Target, a KOW domain-containing protein from Monoglobus (possibly one domain of it): MTDLIESKLTVGDIVKSTAGRGSGRIYLVVKSLENGYVYISDGKTRKINNAKLKKNKHLVKLGNINDLDFLDAPGGTADAEIRKILKEV

Starting nanobody, numbered sequentially along the chain: QVQLVESGGGLVQAGGSLRLSCAASGFTISDASAWWYRQAPGKEREWVAAISSSGGSTWYADSVKGRFTISRDNAKNTVYLQMNSLKPEDTAVYYCNVKERLGGEIVSYYWGQGTQVTVSA

In silico complex, binder last:
């Protein structure tokens, strides 16, 4: 069996959790790690300053955004933008 | 070599308007997001406004939303902050900042020296 190099989750990906307490909830990837983990935020229950650590395999990519500059704004502004983005999903 | 120079500050009456400029040299602003911050005496620096590298998105602090407009002119390598309906609470030194992002990471950032805005009652 040959495994293909799979698409990594990257910052800006919109994901749905498939495992754990947050199963079924929609998040934005706000940080990508080398080890198959990401940090995810919804801007409300998991604000950007307290993002949730998740394994890539427990997430399904639904889409992505390219304009990431808002992530550098203060947390309240970044959280509000995350909520706006995820409302459109 | 990279230089950001703010201008357009000054003394203005409450209700008035000012337009700040941030002219860049040694750096191409079309590659970066642009940010305005301000710092009043005795206070921490606070974020005011930002415009995306593409120019397609803008963001504002709640305290200035509806009154301030950030824009850019890539041909002039310049960022602007139009400030309308100014209040004494807007009195501060205003700083320009540019940030270049590659993928998910900021790889460069630069600050200007600041320009004073004073709003009299």
């Amino acid at each position: 069996m040959t495994d293909l190099i799979e698409s990594k989750l990257t910052v800006g990906d919109i994901v749905k959790s498939t495992a754990g307490r947050g199963s079924g909830r929609i998040y934005l990837v706000v940080k990508s790690l080398e080890n198959g983990y990401v940090y995810i935020s919804d801007g409300k229950t998991r604000k950007i300053n307290n993002a949730k650590l998740k394994k890539n395999k427990h997430l399904v990519k639904l889409g992505n955004i390219n304009d990431l500059d808002f992530l550098d704004a203060p947390g309240g502004t970044a959280d509000a933008e995350i909520r706006k983005i995820l409302k459109e999903v | 070599q990279v230089q950001l120079v703010e201008s357009g500050g000054g003394l203005v009456q409450a209700g008035g308007s000012l337009r700040l400029s941030c002219a860049a040299s040694g750096f191409t602003i079309s590659d970066a997001s642009a940010w305005w911050y301000r710092q009043a005496p005795g206070k921490e620096r606070e974020w005011v406004a930002a415009i995306s590298s593409s120019g397609g998105s803008t963001w504002y602090a709640d305290s200035v939303k509806g009154r301030f407009t950030i824009s850019r002119d890539n041909a002039k390598n310049t960022v602007y902050l139009q400030m309308n309906s100014l209040k004494p609470e807007d009195t501060a030194v205003y700083y320009c900042n540019v940030k270049e992002r590659l993928g998910g990471e900021i790889v460069s950032y630069y600050w200007g020296q600041g320009t004073q805005v004073t709003v009299s009652a």

The site is a largely helical, acidic stretch of the target from D67 to E81. In the starting design, CDR1 residues S33 and W35 rest on target D69, with W35 also covering D72 and A73. CDR2 hydrogen bonds to target D67, D69 and E81, framework W47 lies against target P74 and T77, and CDR3 reaches target L68 and D72. All structures are computed, and each binding outcome is a prediction drawn from them rather than a measurement.

Edits always refer to the nanobody. Each variant is compared with the parent sequence, the best design up to that point.

## Variant 1: position 54

The edit is S to L at position 54 in CDR2, where the serine only grazes target D67. The result is a predicted gain, and L54 enters the parent sequence. Leucine packs against target N66 and D67, probably because its longer, nonpolar side chain covers surface that serine cannot reach.

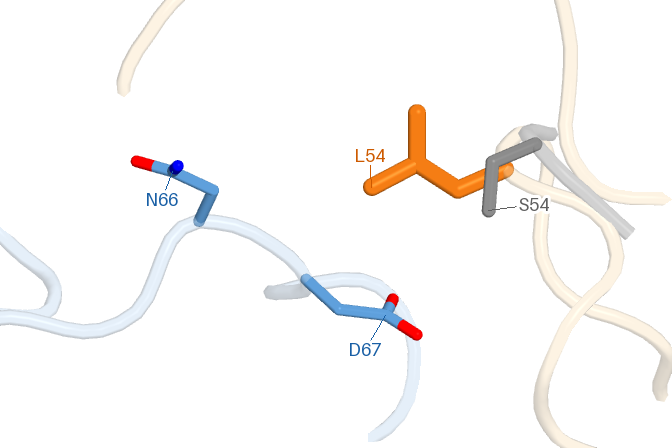
S to L at position 54 beside target N66 and D67, with the old side chain gray, the new one orange and target residues blue. Each close-up shows one of several predicted models, with close polar atoms joined by dashes; the text follows the consensus of the predictions, so the two can differ.

## Variant 2: positions 33 and 104

This variant pairs S to N at position 33 with G to Y at position 104. S33 rests on target D69, and G104 in CDR3 brushes target V11. A large predicted loss follows, with no reliable pose. Both replacements add bulk, so crowding at either is plausible.

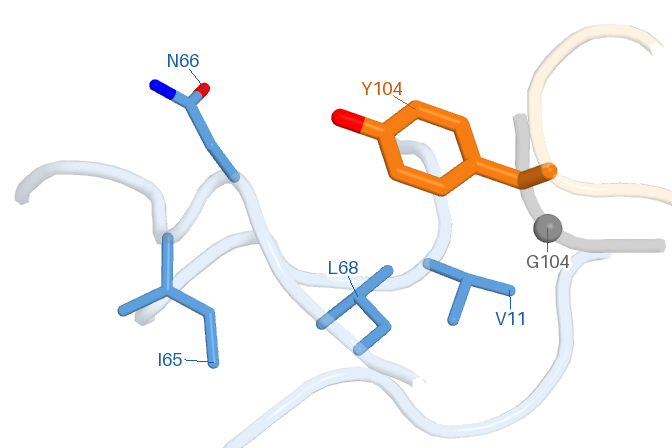
G to Y at position 104, with target V11, I65, N66 and L68.

## Variant 3: positions 52, 101 and 103

The edits are S to N at position 52, R to P at position 101 and G to A at position 103. R101 packs on target L68 and forms salt bridges with D69 and D72; S52 lightly touches D67 and D69, and G103 skims L68. The predicted loss is large, and the binding geometry becomes uncertain. Proline removes a positive charge and constrains the backbone, though the other edits may share the blame.

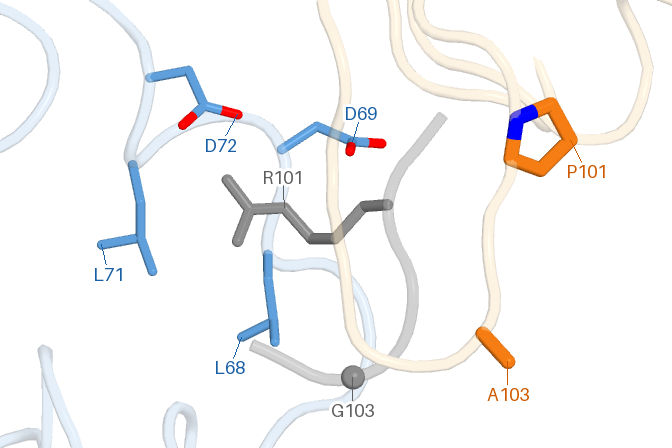
R to P at position 101 and G to A at position 103, laid onto the parent's pose near target L68, D69, L71 and D72.

## Variant 4: positions 32, 104 and 106

Here the edits are A to Y at position 32, G to N at position 104 and I to V at position 106. A32 has no steady contact, G104 grazes target V11, and I106 packs on target D72. Together they give a predicted gain, and all three are carried forward.

N104 packs on target K31 and S32 and hydrogen bonds to the S32 backbone. Y32 finds no steady partner, and V106 keeps only a faint contact with target D72. R101 picks up target L71 but loses its salt bridge to D69. The new strand contact is an appealing explanation, but it is not isolated here.

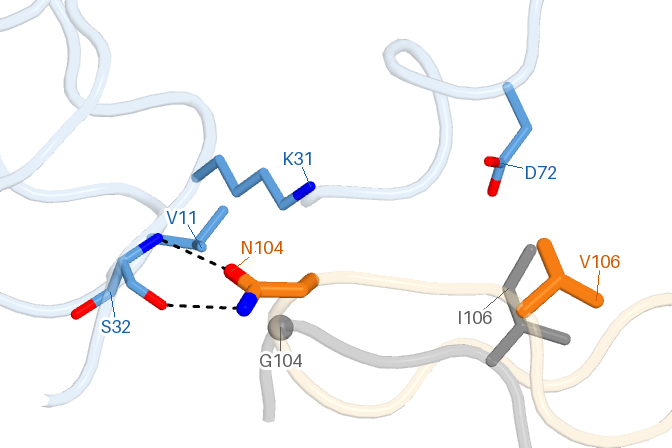
G to N at position 104 and I to V at position 106, with target V11, K31, S32 and D72.

## Variant 5: positions 31 and 55

D to G at position 31 accompanies G to L at position 55; neither old residue touches the target consistently. The pair joins the parent sequence with a predicted gain. L55 now packs on target D67, which L54 releases, while W59 leaves target D69 and G31 stays out of contact. The new packing may help, as may removing a negative charge from a binder facing an acidic site.

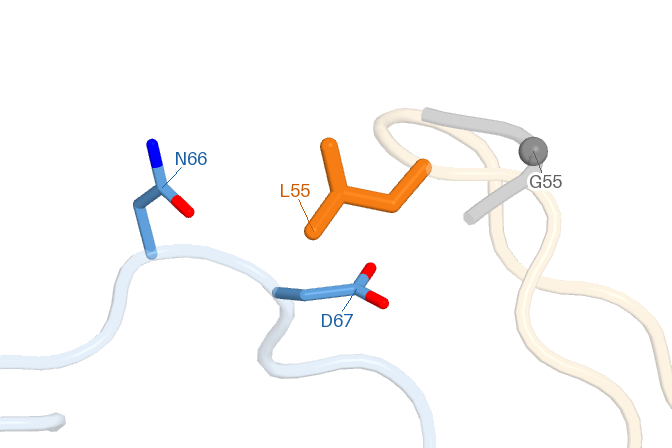
G to L at position 55, beside target N66 and D67.

## Variant 6: positions 33, 54 and 59

The variant combines S to G at position 33, L to F at position 54 and W to D at position 59. S33 contacts target D69 and L54 contacts N66, while W59 covers F70, T77 and E81 and hydrogen bonds to E81. The outcome is a large predicted loss without a dependable pose. Replacing a broad ring with an acid near target E81 is one likely cause among the three edits.

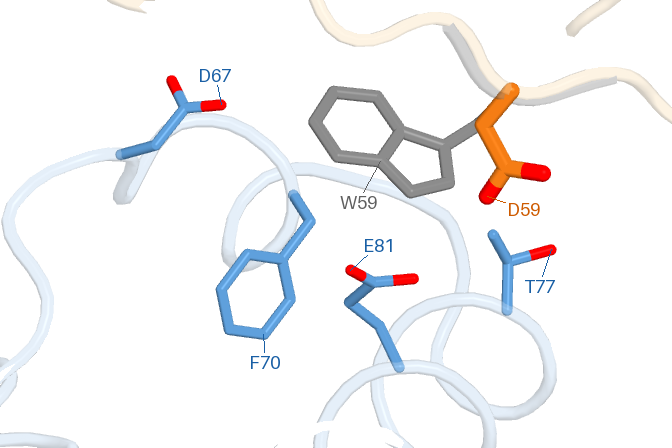
W to D at position 59, laid onto the parent's pose with target D67, F70, T77 and E81.

## Variant 7: position 54

L to H at position 54 replaces the leucine lying against target N66. This brings a predicted loss. Histidine only brushes target N66 and D69, and neighboring L55 loses D67. The flat, polar ring seems to fit this surface less well than leucine.

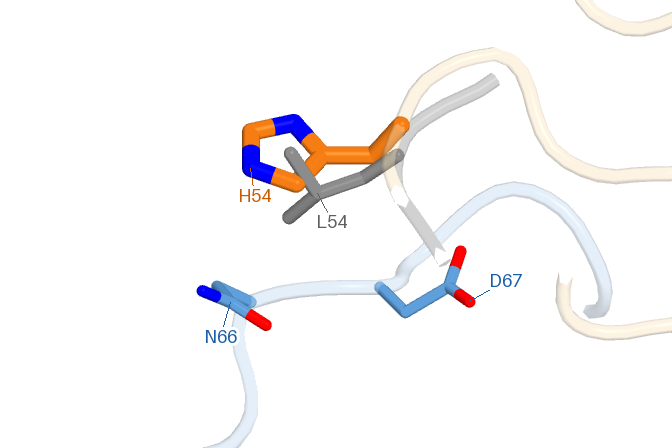
L to H at position 54, near target N66 and D67.

## Variant 8: position 104

N to Q at position 104 lengthens the amide that packs on target K31 and S32 and bonds to the S32 backbone. The variant shows a predicted loss. Glutamine retains the hydrogen bond and the S32 packing but trades target K31 for V11, suggesting that side-chain length matters even when the bond survives.

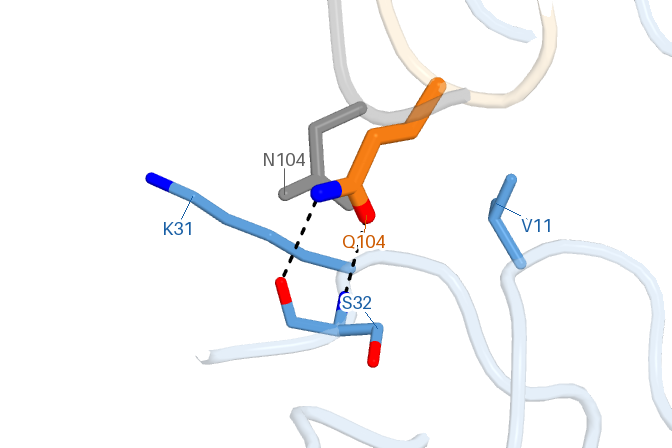
N to Q at position 104, with target V11, K31 and S32.

## Variant 9: position 52

The edit is S to V at position 52, whose serine now hydrogen bonds to target D67 and packs on D69. A large predicted loss results, and no pose can be trusted. Valine cannot supply the side-chain hydrogen bond, and probably puts a branched, nonpolar group where the two aspartates favor a small hydroxyl.

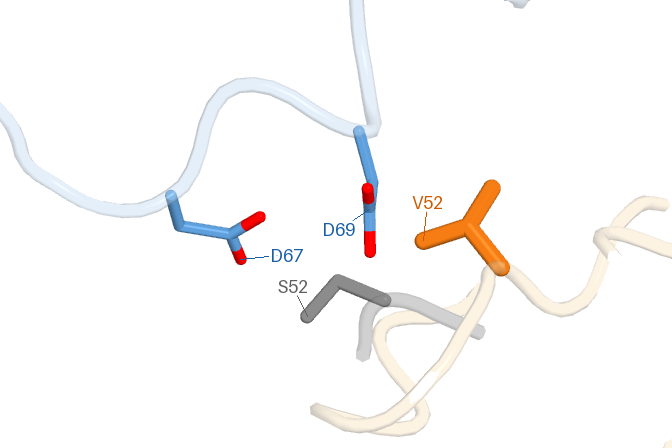
S to V at position 52, beside target D67 and D69.

## Variant 10: positions 33, 55 and 57

S to H at position 33 comes with L to G at position 55 and S to R at position 57. S33 sits on target D69; L55 packs on D67, and S57 hydrogen bonds to it. The combination produces a large predicted loss and an unresolved pose. Arginine suits the site's charge, but extra bulk or the loss of the existing D67 contacts may outweigh that.

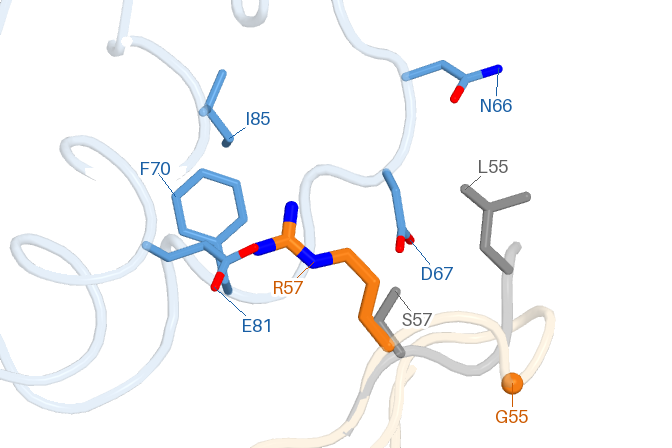
S to R at position 57 and L to G at position 55, laid onto the parent's pose with target N66, D67, F70, E81 and I85.

## Variant 11: position 57

S to T at position 57 adds a methyl group to a residue that hydrogen bonds to target D67. Predicted binding is essentially unchanged, and the parent keeps serine. Threonine makes the same bond, so the methyl appears tolerated without adding anything.

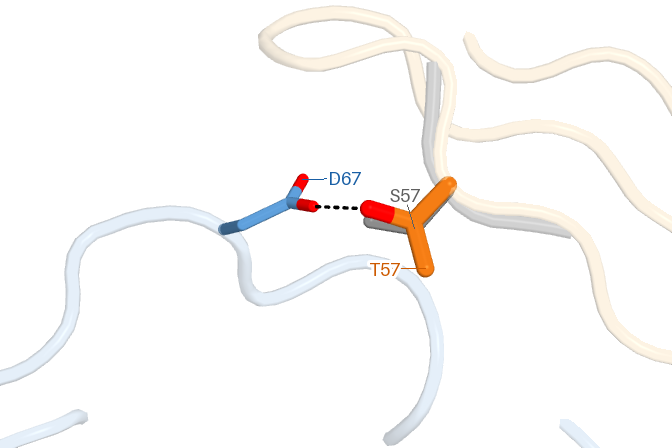
S to T at position 57, beside target D67.

## Variant 12: positions 53, 59 and 103

The edits are S to A at position 53, W to F at position 59 and G to S at position 103. S53 bonds to target D69 through backbone and side chain, W59 spans F70, T77 and E81 with a bond to E81, and G103 grazes V11. The predicted loss is large, leaving no credible pose. Two side-chain hydrogen bond donors and a flexible glycine disappear together, so the cause remains open.

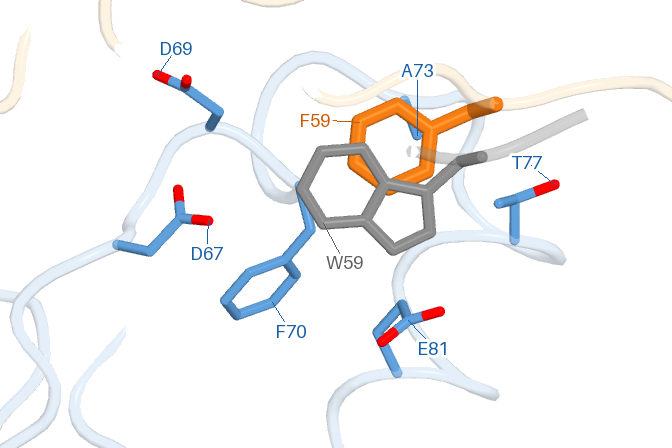
W to F at position 59, with target D67, D69, F70, A73, T77 and E81.

## Variant 13: position 104

N to W at position 104 changes the residue holding target K31 and S32. It causes a large predicted loss. The pose shifts, with tryptophan packing on target V30 and I48 and forming a backbone-to-backbone bond with V30. S33 moves from target D69 to D72, S52 switches its bond from D67 to D69, and W47 loses T77 while W35 gains P74. The bulky ring apparently finds room only by displacing the rest of the interface.

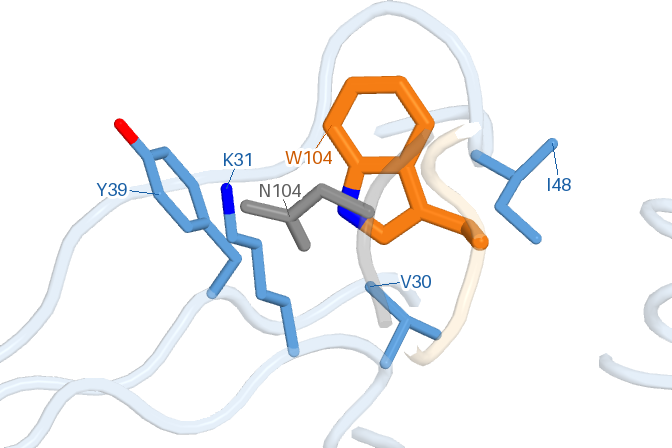
N to W at position 104, with the old binder laid onto the new pose near target V30, K31, Y39 and I48.

## Variant 14: positions 33, 35 and 101

This variant makes S to R at position 33, W to F at position 35 and R to N at position 101. S33 touches target D69, W35 covers D72 and A73, and R101 packs on L68 and L71 while pairing with D72. Again a large predicted loss comes with no reliable pose. Arginine at 33 evidently does not compensate for the missing salt bridge and smaller ring, and may itself crowd the interface.

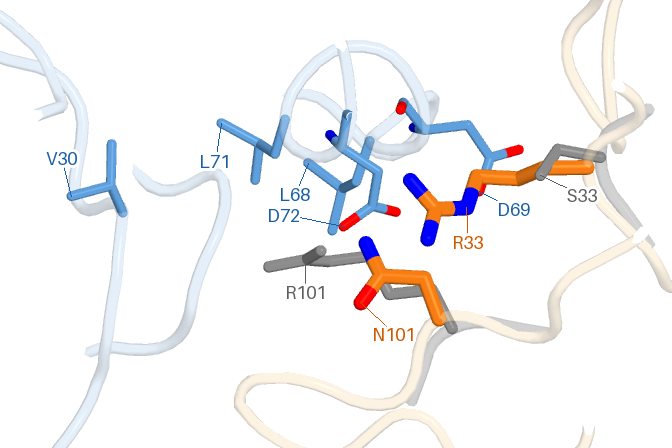
R to N at position 101 and S to R at position 33, laid onto the parent's pose with target V30, L68, D69, L71 and D72.

## Variant 15: positions 54 and 104

L to R at position 54 is paired with N to G at position 104, altering the residues on target N66 and on target K31 and S32. The pair yields a large predicted loss. R54 still packs on N66, but G104 merely skims target V11; L55 loses target D67, and W59 regains D69. Losing the strand contact probably contributes, although the arginine may too.

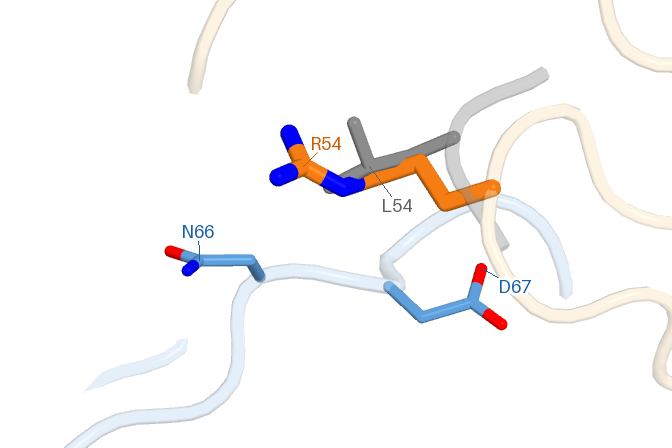
L to R at position 54, near target N66 and D67.

## Variant 16: positions 35, 54 and 103

The edits are W to Y at position 35, L to R at position 54 and G to Q at position 103. The old residues touch, respectively, target D72 and A73, N66, and (faintly) V11. The result is a large predicted loss.

In a shifted pose, R54 forms a salt bridge with target D72 and bonds to the L68 backbone. Y35 packs on D72 and bonds to its backbone, while Q103 brushes target K31, S32 and E34. S33 leaves target D69 for D72, S52 trades D67 for D69 and D72, and W47 loses T77. The new polar contacts seem a poor exchange for the original fit.

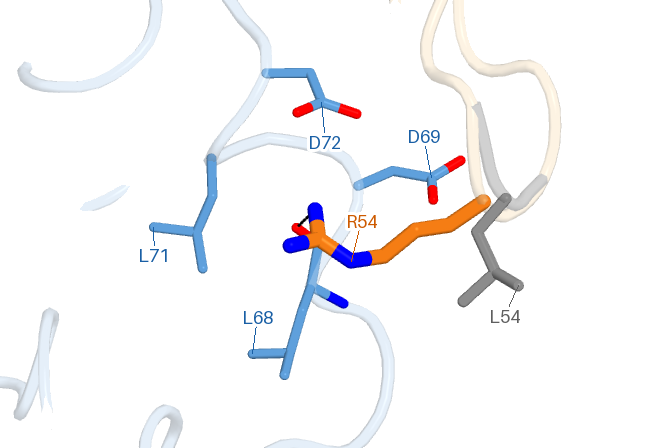
L to R at position 54, with the old binder laid onto the new pose near target L68, D69, L71 and D72.

## Variant 17: position 59

W to M at position 59 replaces the ring that covers target F70, T77 and E81 and hydrogen bonds to E81. Predicted binding holds level, so tryptophan stays. Methionine packs on target F70, A73 and T77, and L54 regains D67. Nonpolar coverage thus appears able to stand in for the E81 bond.

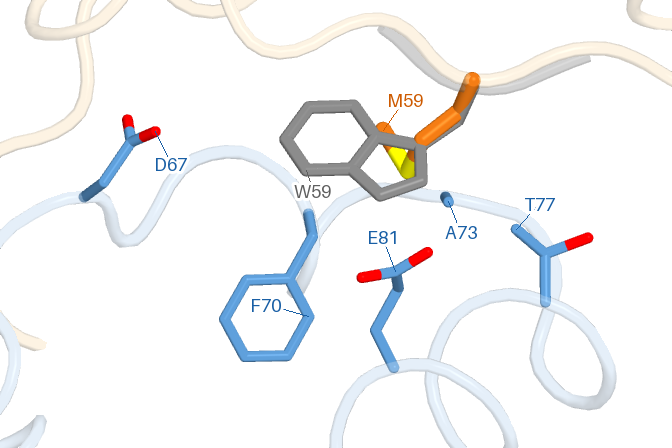
W to M at position 59, with target D67, F70, A73, T77 and E81.

## The final design and the target's preferences

The best design is variant 5: QVQLVESGGGLVQAGGSLRLSCAASGFTISGYSAWWYRQAPGKEREWVAAISSLLGSTWYADSVKGRFTISRDNAKNTVYLQMNSLKPEDTAVYYCNVKERLGNEVVSYYWGQGTQVTVSA

It carries G31, Y32, L54, L55, N104 and V106, with a confidently modelled interface and a large predicted gain over the start.

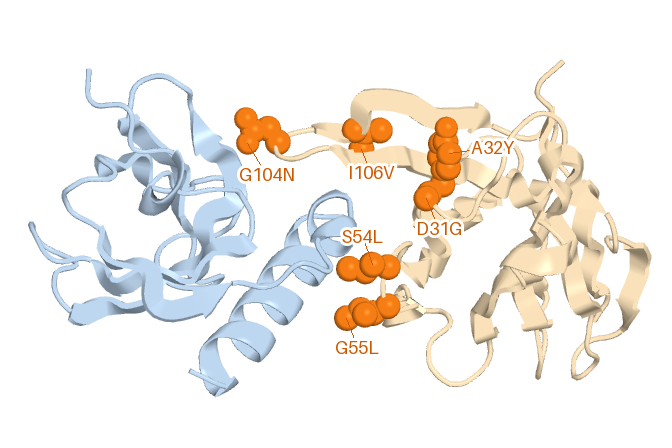
The whole final complex, with the target pale blue, the binder pale orange and side chains that differ from the start as orange spheres.

The predictions favor small hydroxyl side chains facing target D67 and D69: serine at binder positions 52 and 53, and serine or threonine at 57. Beside them, leucines at 54 and 55 cover target N66 and D67. Position 59 suits a large hydrophobic residue over target F70 and T77, with tryptophan and methionine about equal. Asparagine is the best residue tried at 104, matching the target strand at K31 and S32.

S33, W35 and R101 hold the target helix from L68 to D72 and are worth retaining, though they, like S53, are only ever changed alongside other residues. Framework W47, on target P74 and T77, is untested. The predictions argue against valine at 52, histidine at 54, and longer or bulkier residues at 104. Adding arginine simply because the site is acidic also looks unpromising, since every combination that does so gives a large predicted loss.